# Fitting an antibody to a streptococcal DUF4440 protein

Let's begin with the surface our antibody covers. It belongs to a DUF4440 domain-containing protein from Streptococcus, and it consists mostly of strands and loops, where aromatic rings and a methionine lie among charged side chains.

Here is the target: MTDTENIIALQAEIWDNILARNTKRLREIYPQDHLFRHVDGYYQILDEYLSTLASGTFRYYTYEPVKETVTFVDDSHAILHSRAKSDARIYGMHKVWRIDFKLGFKKVGGRWVPANEDEVGL

And here is our starting antibody Fv: VH: QVELVQSGAEVKKPGESLKISCKGSGYTFGDYFDGWVRQAPGKGLEWMGIIDPEDSDARYSPSFQGQVTISADKSISTAYLQWSSLKASDTAMYYCARVNFGTGDSAFRYWGQGTLVTVSS VL: DIALTQPASVSGSPGQSITISCTGTSSDVIGSKLLSWYQQHPGKAPKLMIYEVSKRASGVSNRFSGSKSGNTASLTISGLQAEDEADYYCSSKVGLSVIYVFGGGTKLTVL

The two are predicted to dock like this:
């Protein structure tokens, strides 16, 4: 699989685990120092984000990618522009949310993993 | 290009109703939240609430819950702030602002010119 | 108990640098990147100057910069000019809510 295909597949796996609230798998995917950006621009550290999912404070029911575009910063750093829709109850508001994120990825030991925004020049 | 134009100044008496408007242009109105901010004479800015114009889901500051109604009509790119019974303490400048919620940074990025509401007997 | 505290006033002379502080009652108020700064001249609508703590809005002079340390955000204006005389407000979105808060405002006087 190409690097682009691997990044998109990782994004799909991440969302499968968000929908399933599989915080054990999400903790394995993300670096301990990862910052998660929400649709309003609010950031959470990994432990807080996983707690928010586990408690049901934010609950995601569906994920529908609309357009995904990968841009490479260099051979080992990339940005995924993820445009998607998610039926979710977040902020106490249950609606179909428009997601429009630029997400960092980095290649470590031949595998792509999430990267923080500052690691990819965001 | 992006512009928020508010309805004109109002002079009212206590107990009267009022609905003021905020019309957005230069962007897709339903894609951004509309926020309302009060400024009493000589005082600071107070956040009143926001609305998602796509589905008219409005949320309020605890200080204003039950005191006003925020609404929107996306077909005419317009948000509204409404009182059923005005008080003298409602005398203030009222601003609308576009909030980058859902796709952005939650800043109040573009502001209307303000609507002065004067409530006196 | 969710509040943003600003000094009531600050002053400076033309050409100086000044800093306006904004202190939150908890890390939830300032601990994210959702803090903004607004300038308001008398009789005018507020204008977004800084968003996400340190990013300048389009058209804003590089004389304006933002930063934070702990629960305190700062707006710094270098090369102070007469036109900078205005009221300045910080604002933040609180935690995982749709609640916004404004600081009480700081009147900047250029002497």
């Amino acid at each position: 699989m190409t690097d682009t295909e691997n990044i998109i597949a990782l994004q799909a796996e991440i969302w499968d685990n968000i929908l399933a609230r599989n915080t054990k798998r999400l903790r394995e995917i993300y670096p301990q120092d990862h910052l998660f950006r929400h649709v309003d621009g609010y950031y959470q550290i990994l432990d807080e984000y996983l707690s928010t999912l586990a408690s049901g404070t934010f609950r995601y029911y569906t994920y529908e990618p609309v357009k995904e575009t990968v841009t490479f910063v260099d051979d080992s750093h990339a940005i995924l522009h993820s445009r998607a829709k998610s039926d979710a109850r977040i902020y106490g508001m249950h609606k179909v949310w428009r997601i429009d994120f630029k997400l960092g990825f980095k290649k470590v030991g031949g595998r792509w993993v999430p990267a923080n925004e500052d690691e990819v020049g965001l | 290009q992006v512009e928020l134009v508010q309805s004109g100044a109002e002079v009212k008496k206590p107990g009267e109703s009022l609905k003021i408007s905020c019309k957005g242009s230069g962007y897709t109105f339903g894609d951004y939240f509309d926020g309302w901010v009060r400024q009493a004479p000589g005082k600071g800015l107070e956040w009143m609430g926001i609305i998602d114009p796509e589905d008219s889901d409005a949320r309020y500051s605890p200080s204003f819950q039950g005191q006003v109604t925020i609404s929107a009509d996306k077909s005419i790119s317009t948000a509204y702030l409404q009182w059923s019974s005005l008080k003298a303490s409602d005398t203030a400048m009222y601003y609308c602002a576009r909030v980058n919620f859902g796709t952005g940074d939650s800043a109040f990025r573009y502001w209307g010119q303000g609507t002065l509401v004067t409530v006196s007997s | 108990d969710i509040a943003l505290t600003q000094p009531a006033s600050v002053s400076g002379s033309p050409g100086q640098s000044i800093t306006i502080s904004c202190t939150g009652t908890s890390s939830d108020v300032i601990g994210s990147k959702l803090l903004s700064w607004y300038q308001q001249h008398p009789g005018k609508a507020p204008k977004l100057m800084i968003y996400e703590v340190s990013k300048r809005a389009s058209g804003v002079s590089n004389r304006f910069s933002g930063s934070k340390s702990g629960n305190t955000a700062s707006l710094t204006i270098s090369g102070l000019q007469a036109e900078d005389e205005a009221d300045y407000y910080c604002s933040s979105k609180v935690g995982l809510s749709v609640i916004y808060v404004f600081g009480g405002g700081t009147k900047l006087t250029v002497l």

I'll mark heavy-chain residues with H: and light-chain residues with L:, leaving target residues unprefixed. Numbering runs sequentially along each chain. Each variant is compared with the parent, meaning the best design so far. Every structure and every effect you'll hear about comes from computation, and none is measured.

## The light-chain loops and CDR-H2

We start in CDR-L3, with L:Val98 to Leu. What happens to predicted binding is that it stays put. Valine rests against the target's Tyr91, and the longer leucine reaches Met93 as well. That extra hydrophobic contact brings no clear benefit here, so we keep valine.

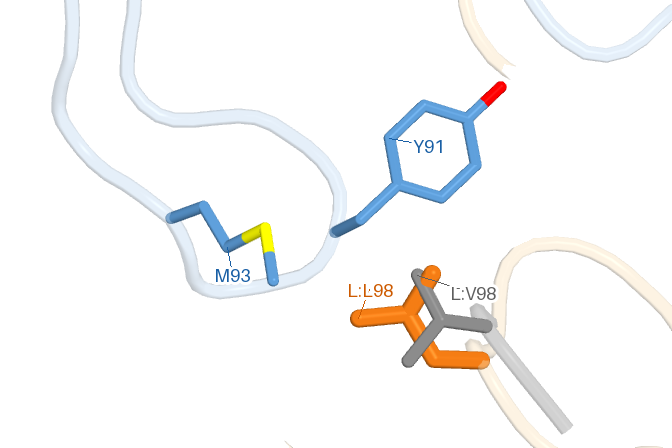
L:Val98 to Leu beside Tyr91 and Met93, with the old side chain gray, the new one orange and target residues blue. In every panel, a dashed line is a polar contact in that particular model; only those that persist from model to model count as bonds in the text.

Over in CDR-H2, take H:Asp52 to Lys with H:Asp57 to Phe: a far worse binder, by prediction. Both aspartates form salt bridges with Lys95 in the parent. The phenylalanine lies against Gly92 and Met93, but the bridges are gone, and the new lysine puts positive charge near Lys95 and Arg98. Trading attraction for repulsion is a likely cause, though we can't divide the blame between the mutations.

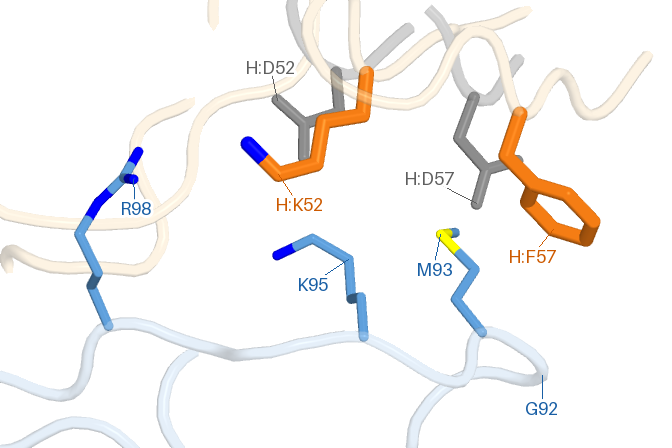
H:Asp52 to Lys and H:Asp57 to Phe, with Gly92, Met93, Lys95 and Arg98.

Now we pair L:Lys33 to Leu in CDR-L1 with L:Leu96 to His in CDR-L3. The modelled interaction loses strength against the parent. L:Lys33 leans on Tyr43, whereas its replacement only grazes Tyr42. The histidine keeps Tyr42 and Phe58 and hydrogen-bonds to Gln44, but a polar ring may suit those aromatic neighbours less well than leucine does. Either mutation could be responsible, and both are dropped.

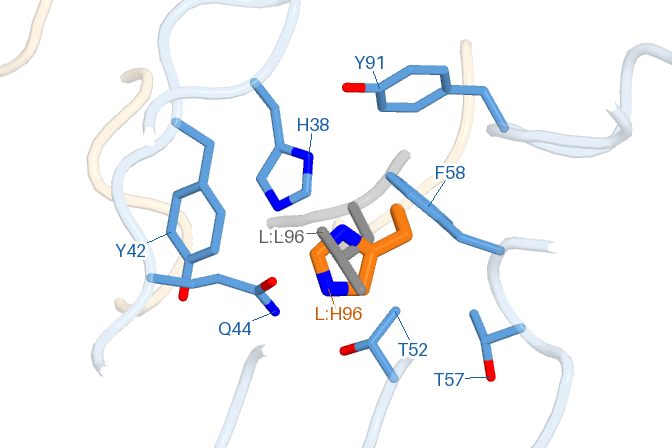
L:Leu96 to His among Tyr42, Gln44, Thr52, Thr57 and Phe58.

What happens with L:Ser32 to Asn, in CDR-L1? Predicted binding goes up. Serine touches Tyr42; asparagine preserves that contact and adds a hydrogen bond to the backbone of Tyr43. Its amide apparently reaches a partner that the short hydroxyl cannot. This variant becomes the parent.

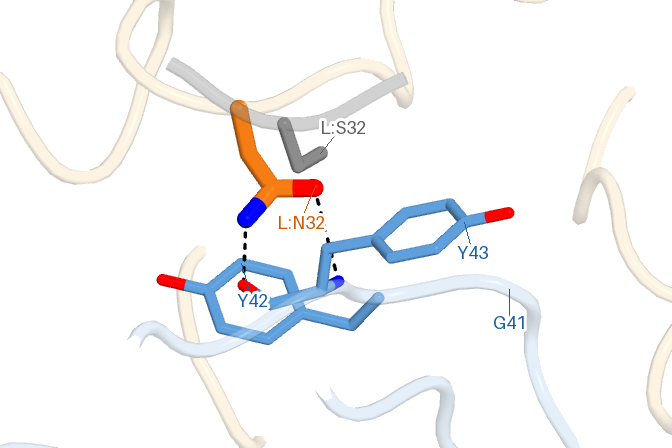
L:Ser32 to Asn alongside Gly41, Tyr42 and Tyr43.

Next, H:Asp55 to Leu in CDR-H2, with L:Ile30 to Leu in CDR-L1: a better predicted binder, and we carry both forward. H:Leu55 gives up a salt bridge with Lys95 to nestle against Met93 and Lys95. Remember that lysine offers a hydrocarbon stem as well as a charge. Elsewhere, H:Phe29 picks up Arg83, Arg98 and Ile99, while H:Phe101 leaves Trp97. Neither L:Ile30 nor its replacement makes steady contact with the target, so I suspect the heavy-chain mutation, but this pair alone can't establish that.

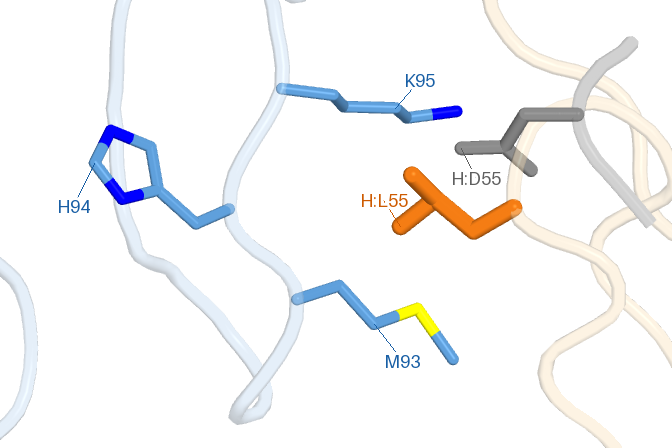
H:Asp55 to Leu near Met93, His94 and Lys95.

## The Met93 patch and the backbone around Val39

Staying in CDR-H2, we change H:Arg59 to Tyr. The computed interaction loses a great deal of strength against the parent. Arginine lies along Met93 and hydrogen-bonds to the backbone of Tyr91, while tyrosine retains only the Met93 contact. A rigid ring probably can't place a donor where the flexible arginine does.

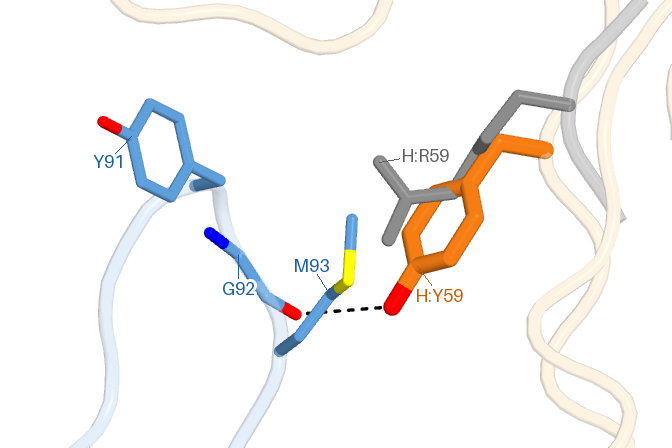
H:Arg59 to Tyr with Tyr91, Gly92 and Met93.

With H:Ser106 to Lys, in CDR-H3, predicted binding goes down. Serine hydrogen-bonds to the backbone of Asp40 through both its hydroxyl and its own backbone. Lysine touches Asp40 and Gly41 without those bonds, and nearby H:Gly104 loses its bond to Arg37. You might expect a salt bridge with Asp40, but none appears. Close fit seems to matter more here than opposite charge.

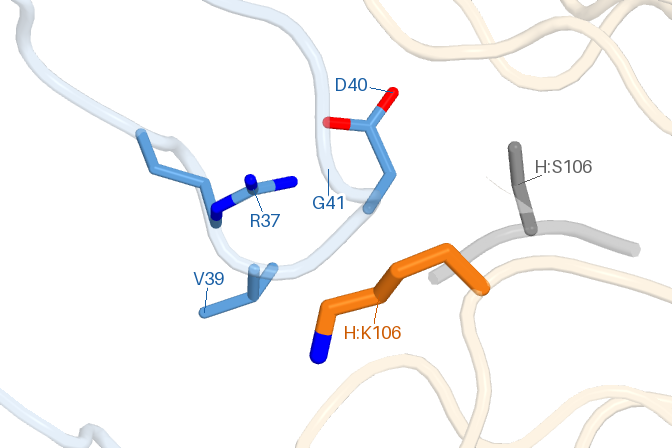
H:Ser106 to Lys beside Arg37, Val39, Asp40 and Gly41.

H:Phe33 to Ile, in CDR-H1: a worse binder in the prediction. The ring spans Met93 and Trp97, and both sulfur and indole make good partners for an aromatic group. Isoleucine has no lasting contact with the target, so being hydrophobic is presumably not enough without the reach.

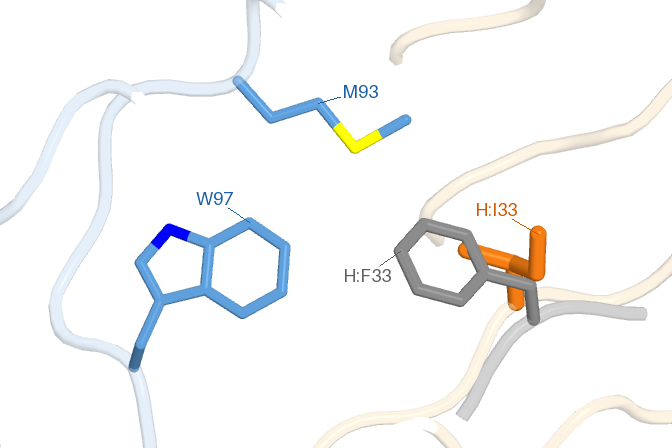
H:Phe33 to Ile with Met93 and Trp97.

Now combine H:Gly104 to Lys in CDR-H3 with L:Asn32 to Tyr in CDR-L1. This variant's modelled interaction is far weaker than the parent's. The glycine backbone hydrogen-bonds to Arg37 and Val39, whereas lysine merely brushes Arg37 and Gly41. Tyrosine forfeits the asparagine's bond to Tyr43 and hardly meets Tyr42. Both sites may be too snug for larger residues, although we can't separate their effects. The parent stands.

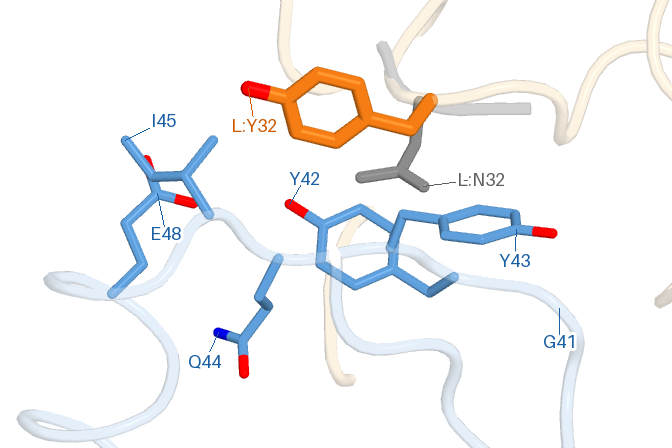
L:Asn32 to Tyr near Gly41, Tyr42, Tyr43 and Gln44.

## Around Lys95 and the aromatic residues

Let's try H:Leu55 to Val together with L:Leu96 to Val. What happens to predicted binding is that it falls sharply. H:Val55 keeps Lys95 but misses Met93, and L:Val96 keeps Tyr42 and Phe58 but misses His38. Valine is a carbon shorter than leucine and branches closer to the backbone, so lost reach at either site could explain the result.

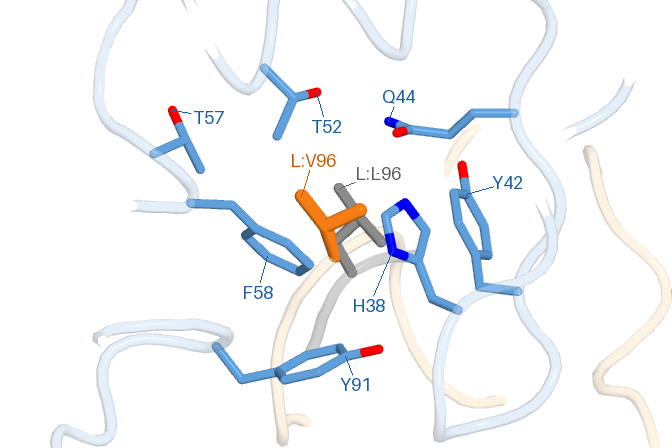
L:Leu96 to Val among His38, Tyr42 and Phe58.

H:Phe29 to Tyr in CDR-H1, with H:Phe101 to Tyr in CDR-H3: essentially no change in expected binding. H:Tyr29 stays against Arg83, Arg98 and Asp100, loses Ile99, and gains a hydrogen bond to the backbone of Ala84. H:Tyr101 holds Val39 and Asp40 but lets go of Tyr91. Gains and losses may cancel, or each may be small. We keep the phenylalanines.

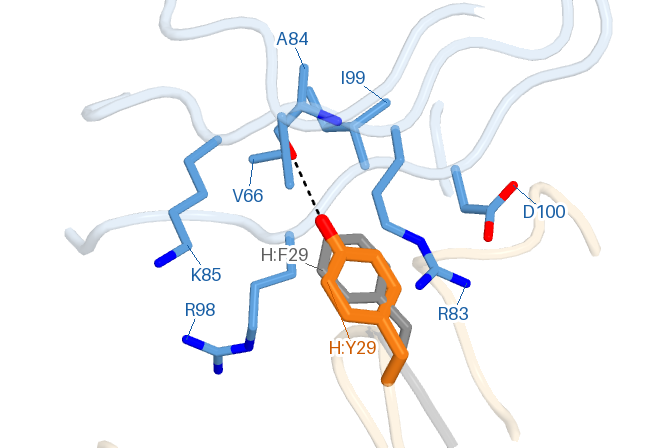
H:Phe29 to Tyr with Arg83, Ala84, Arg98, Ile99 and Asp100.

Now H:Leu55 to Asp, which restores the starting residue while leaving L:Leu30 in place. The predicted interaction loses strength against the parent. Salt bridges to Lys95 return from H:Asp55 and H:Asp57, but the leucine's contact with Met93 disappears, and H:Phe29 leaves Arg83, Arg98 and Ile99. This isolates a contribution from H:Leu55, which we retain. It may work both through its own packing and through how the heavy chain sits.

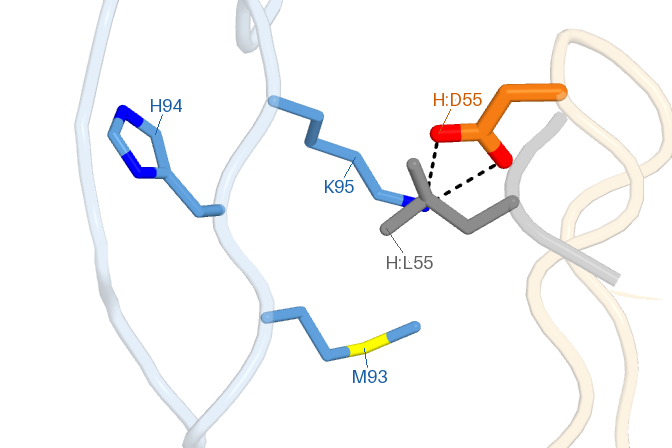
H:Leu55 to Asp beside Met93, His94 and Lys95.

What about H:Phe101 to Lys? Computed binding drops steeply. The parent's ring rests on Val39, Asp40 and Tyr91. The variant can't be placed reliably on the target, so I have no new contacts to explain the result. Losing a broad nonpolar surface in CDR-H3 is one plausible reason.

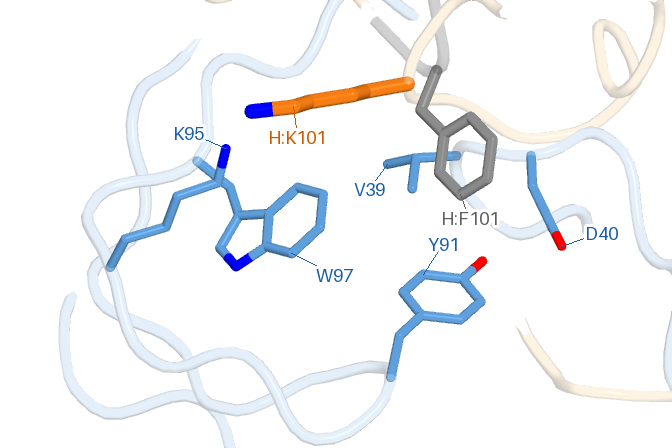
H:Phe101 to Lys, overlaid on the parent's pose, with Val39, Asp40 and Tyr91.

L:Lys33 to Arg, with L:Leu96 to Val: a far worse predicted binder. Arginine preserves the contact with Tyr43, but valine surrenders His38, Tyr42 and Phe58 and only skims Tyr91. Both variants containing L:Val96 fare badly, which suggests that this patch prefers leucine, though each also carries another mutation.

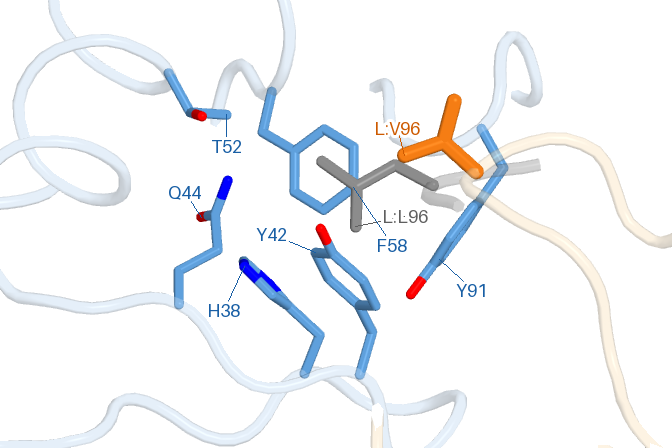
L:Leu96 to Val with His38, Tyr42, Phe58 and Tyr91.

Now take L:Leu34 to Gln in CDR-L1, with L:Val98 to Leu in CDR-L3. The modelled interaction gains strength over the parent, and both mutations stay. Glutamine touches Gly41 and Tyr42 just as leucine does. L:Leu98 settles against Tyr91 and Met93, which valine scarcely reaches in this parent, while H:Phe101 loses Tyr91. Recall that L:Leu98 alone makes no clear difference in the starting design. The gain could come from glutamine, the pairing or the changed background, and the contacts don't tell us which.

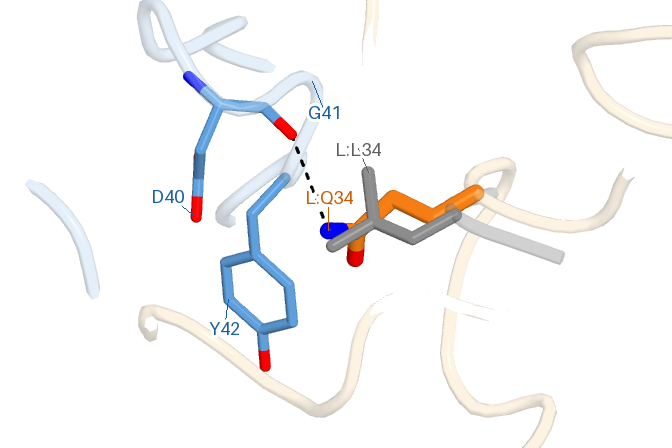
L:Leu34 to Gln alongside Asp40, Gly41 and Tyr42.

## The whole interface

That variant is our best overall, predicted to bind far better than the start, with a confidently modelled interface. It carries H:Asp55 to Leu, L:Ile30 to Leu, L:Ser32 to Asn, L:Leu34 to Gln and L:Val98 to Leu.

Here is its sequence: VH: QVELVQSGAEVKKPGESLKISCKGSGYTFGDYFDGWVRQAPGKGLEWMGIIDPELSDARYSPSFQGQVTISADKSISTAYLQWSSLKASDTAMYYCARVNFGTGDSAFRYWGQGTLVTVSS VL: DIALTQPASVSGSPGQSITISCTGTSSDVLGNKQLSWYQQHPGKAPKLMIYEVSKRASGVSNRFSGSKSGNTASLTISGLQAEDEADYYCSSKVGLSLIYVFGGGTKLTVL

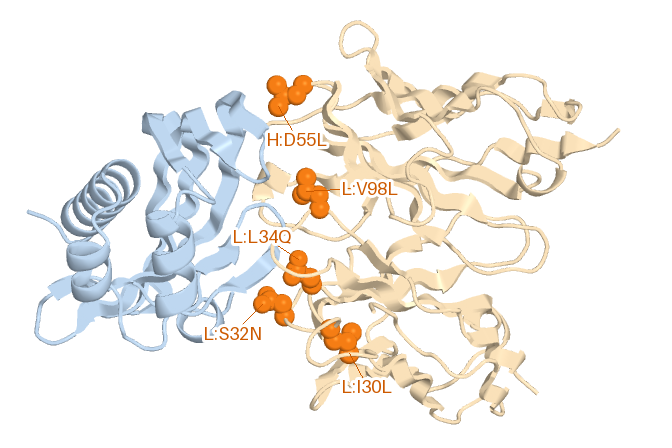
The final complex, with the target pale blue, the antibody pale orange and side chains that differ from the start as orange spheres.

So what does this target want? Around Met93, the predictions favor nonpolar side chains with enough reach: an aromatic ring at H:Phe33, and H:Leu55 even at the cost of a salt bridge. They favor a ring at H:Phe101 against Val39 and Asp40. From paired mutations, they also support L:Leu96 against Tyr42 and Phe58, and L:Gln34 together with L:Leu98.

Along the target's exposed backbone, they favor well-placed hydrogen bonders, namely L:Asn32 and H:Arg59, and small residues at H:Ser106 and probably H:Gly104. Facing Lys95 and Arg98, they suggest keeping some negative charge, as at H:Asp52.

What they discourage is positive charge beside that basic patch, lysine at the CDR-H3 positions we've visited, and shortening the hydrophobic side chains that already reach the target.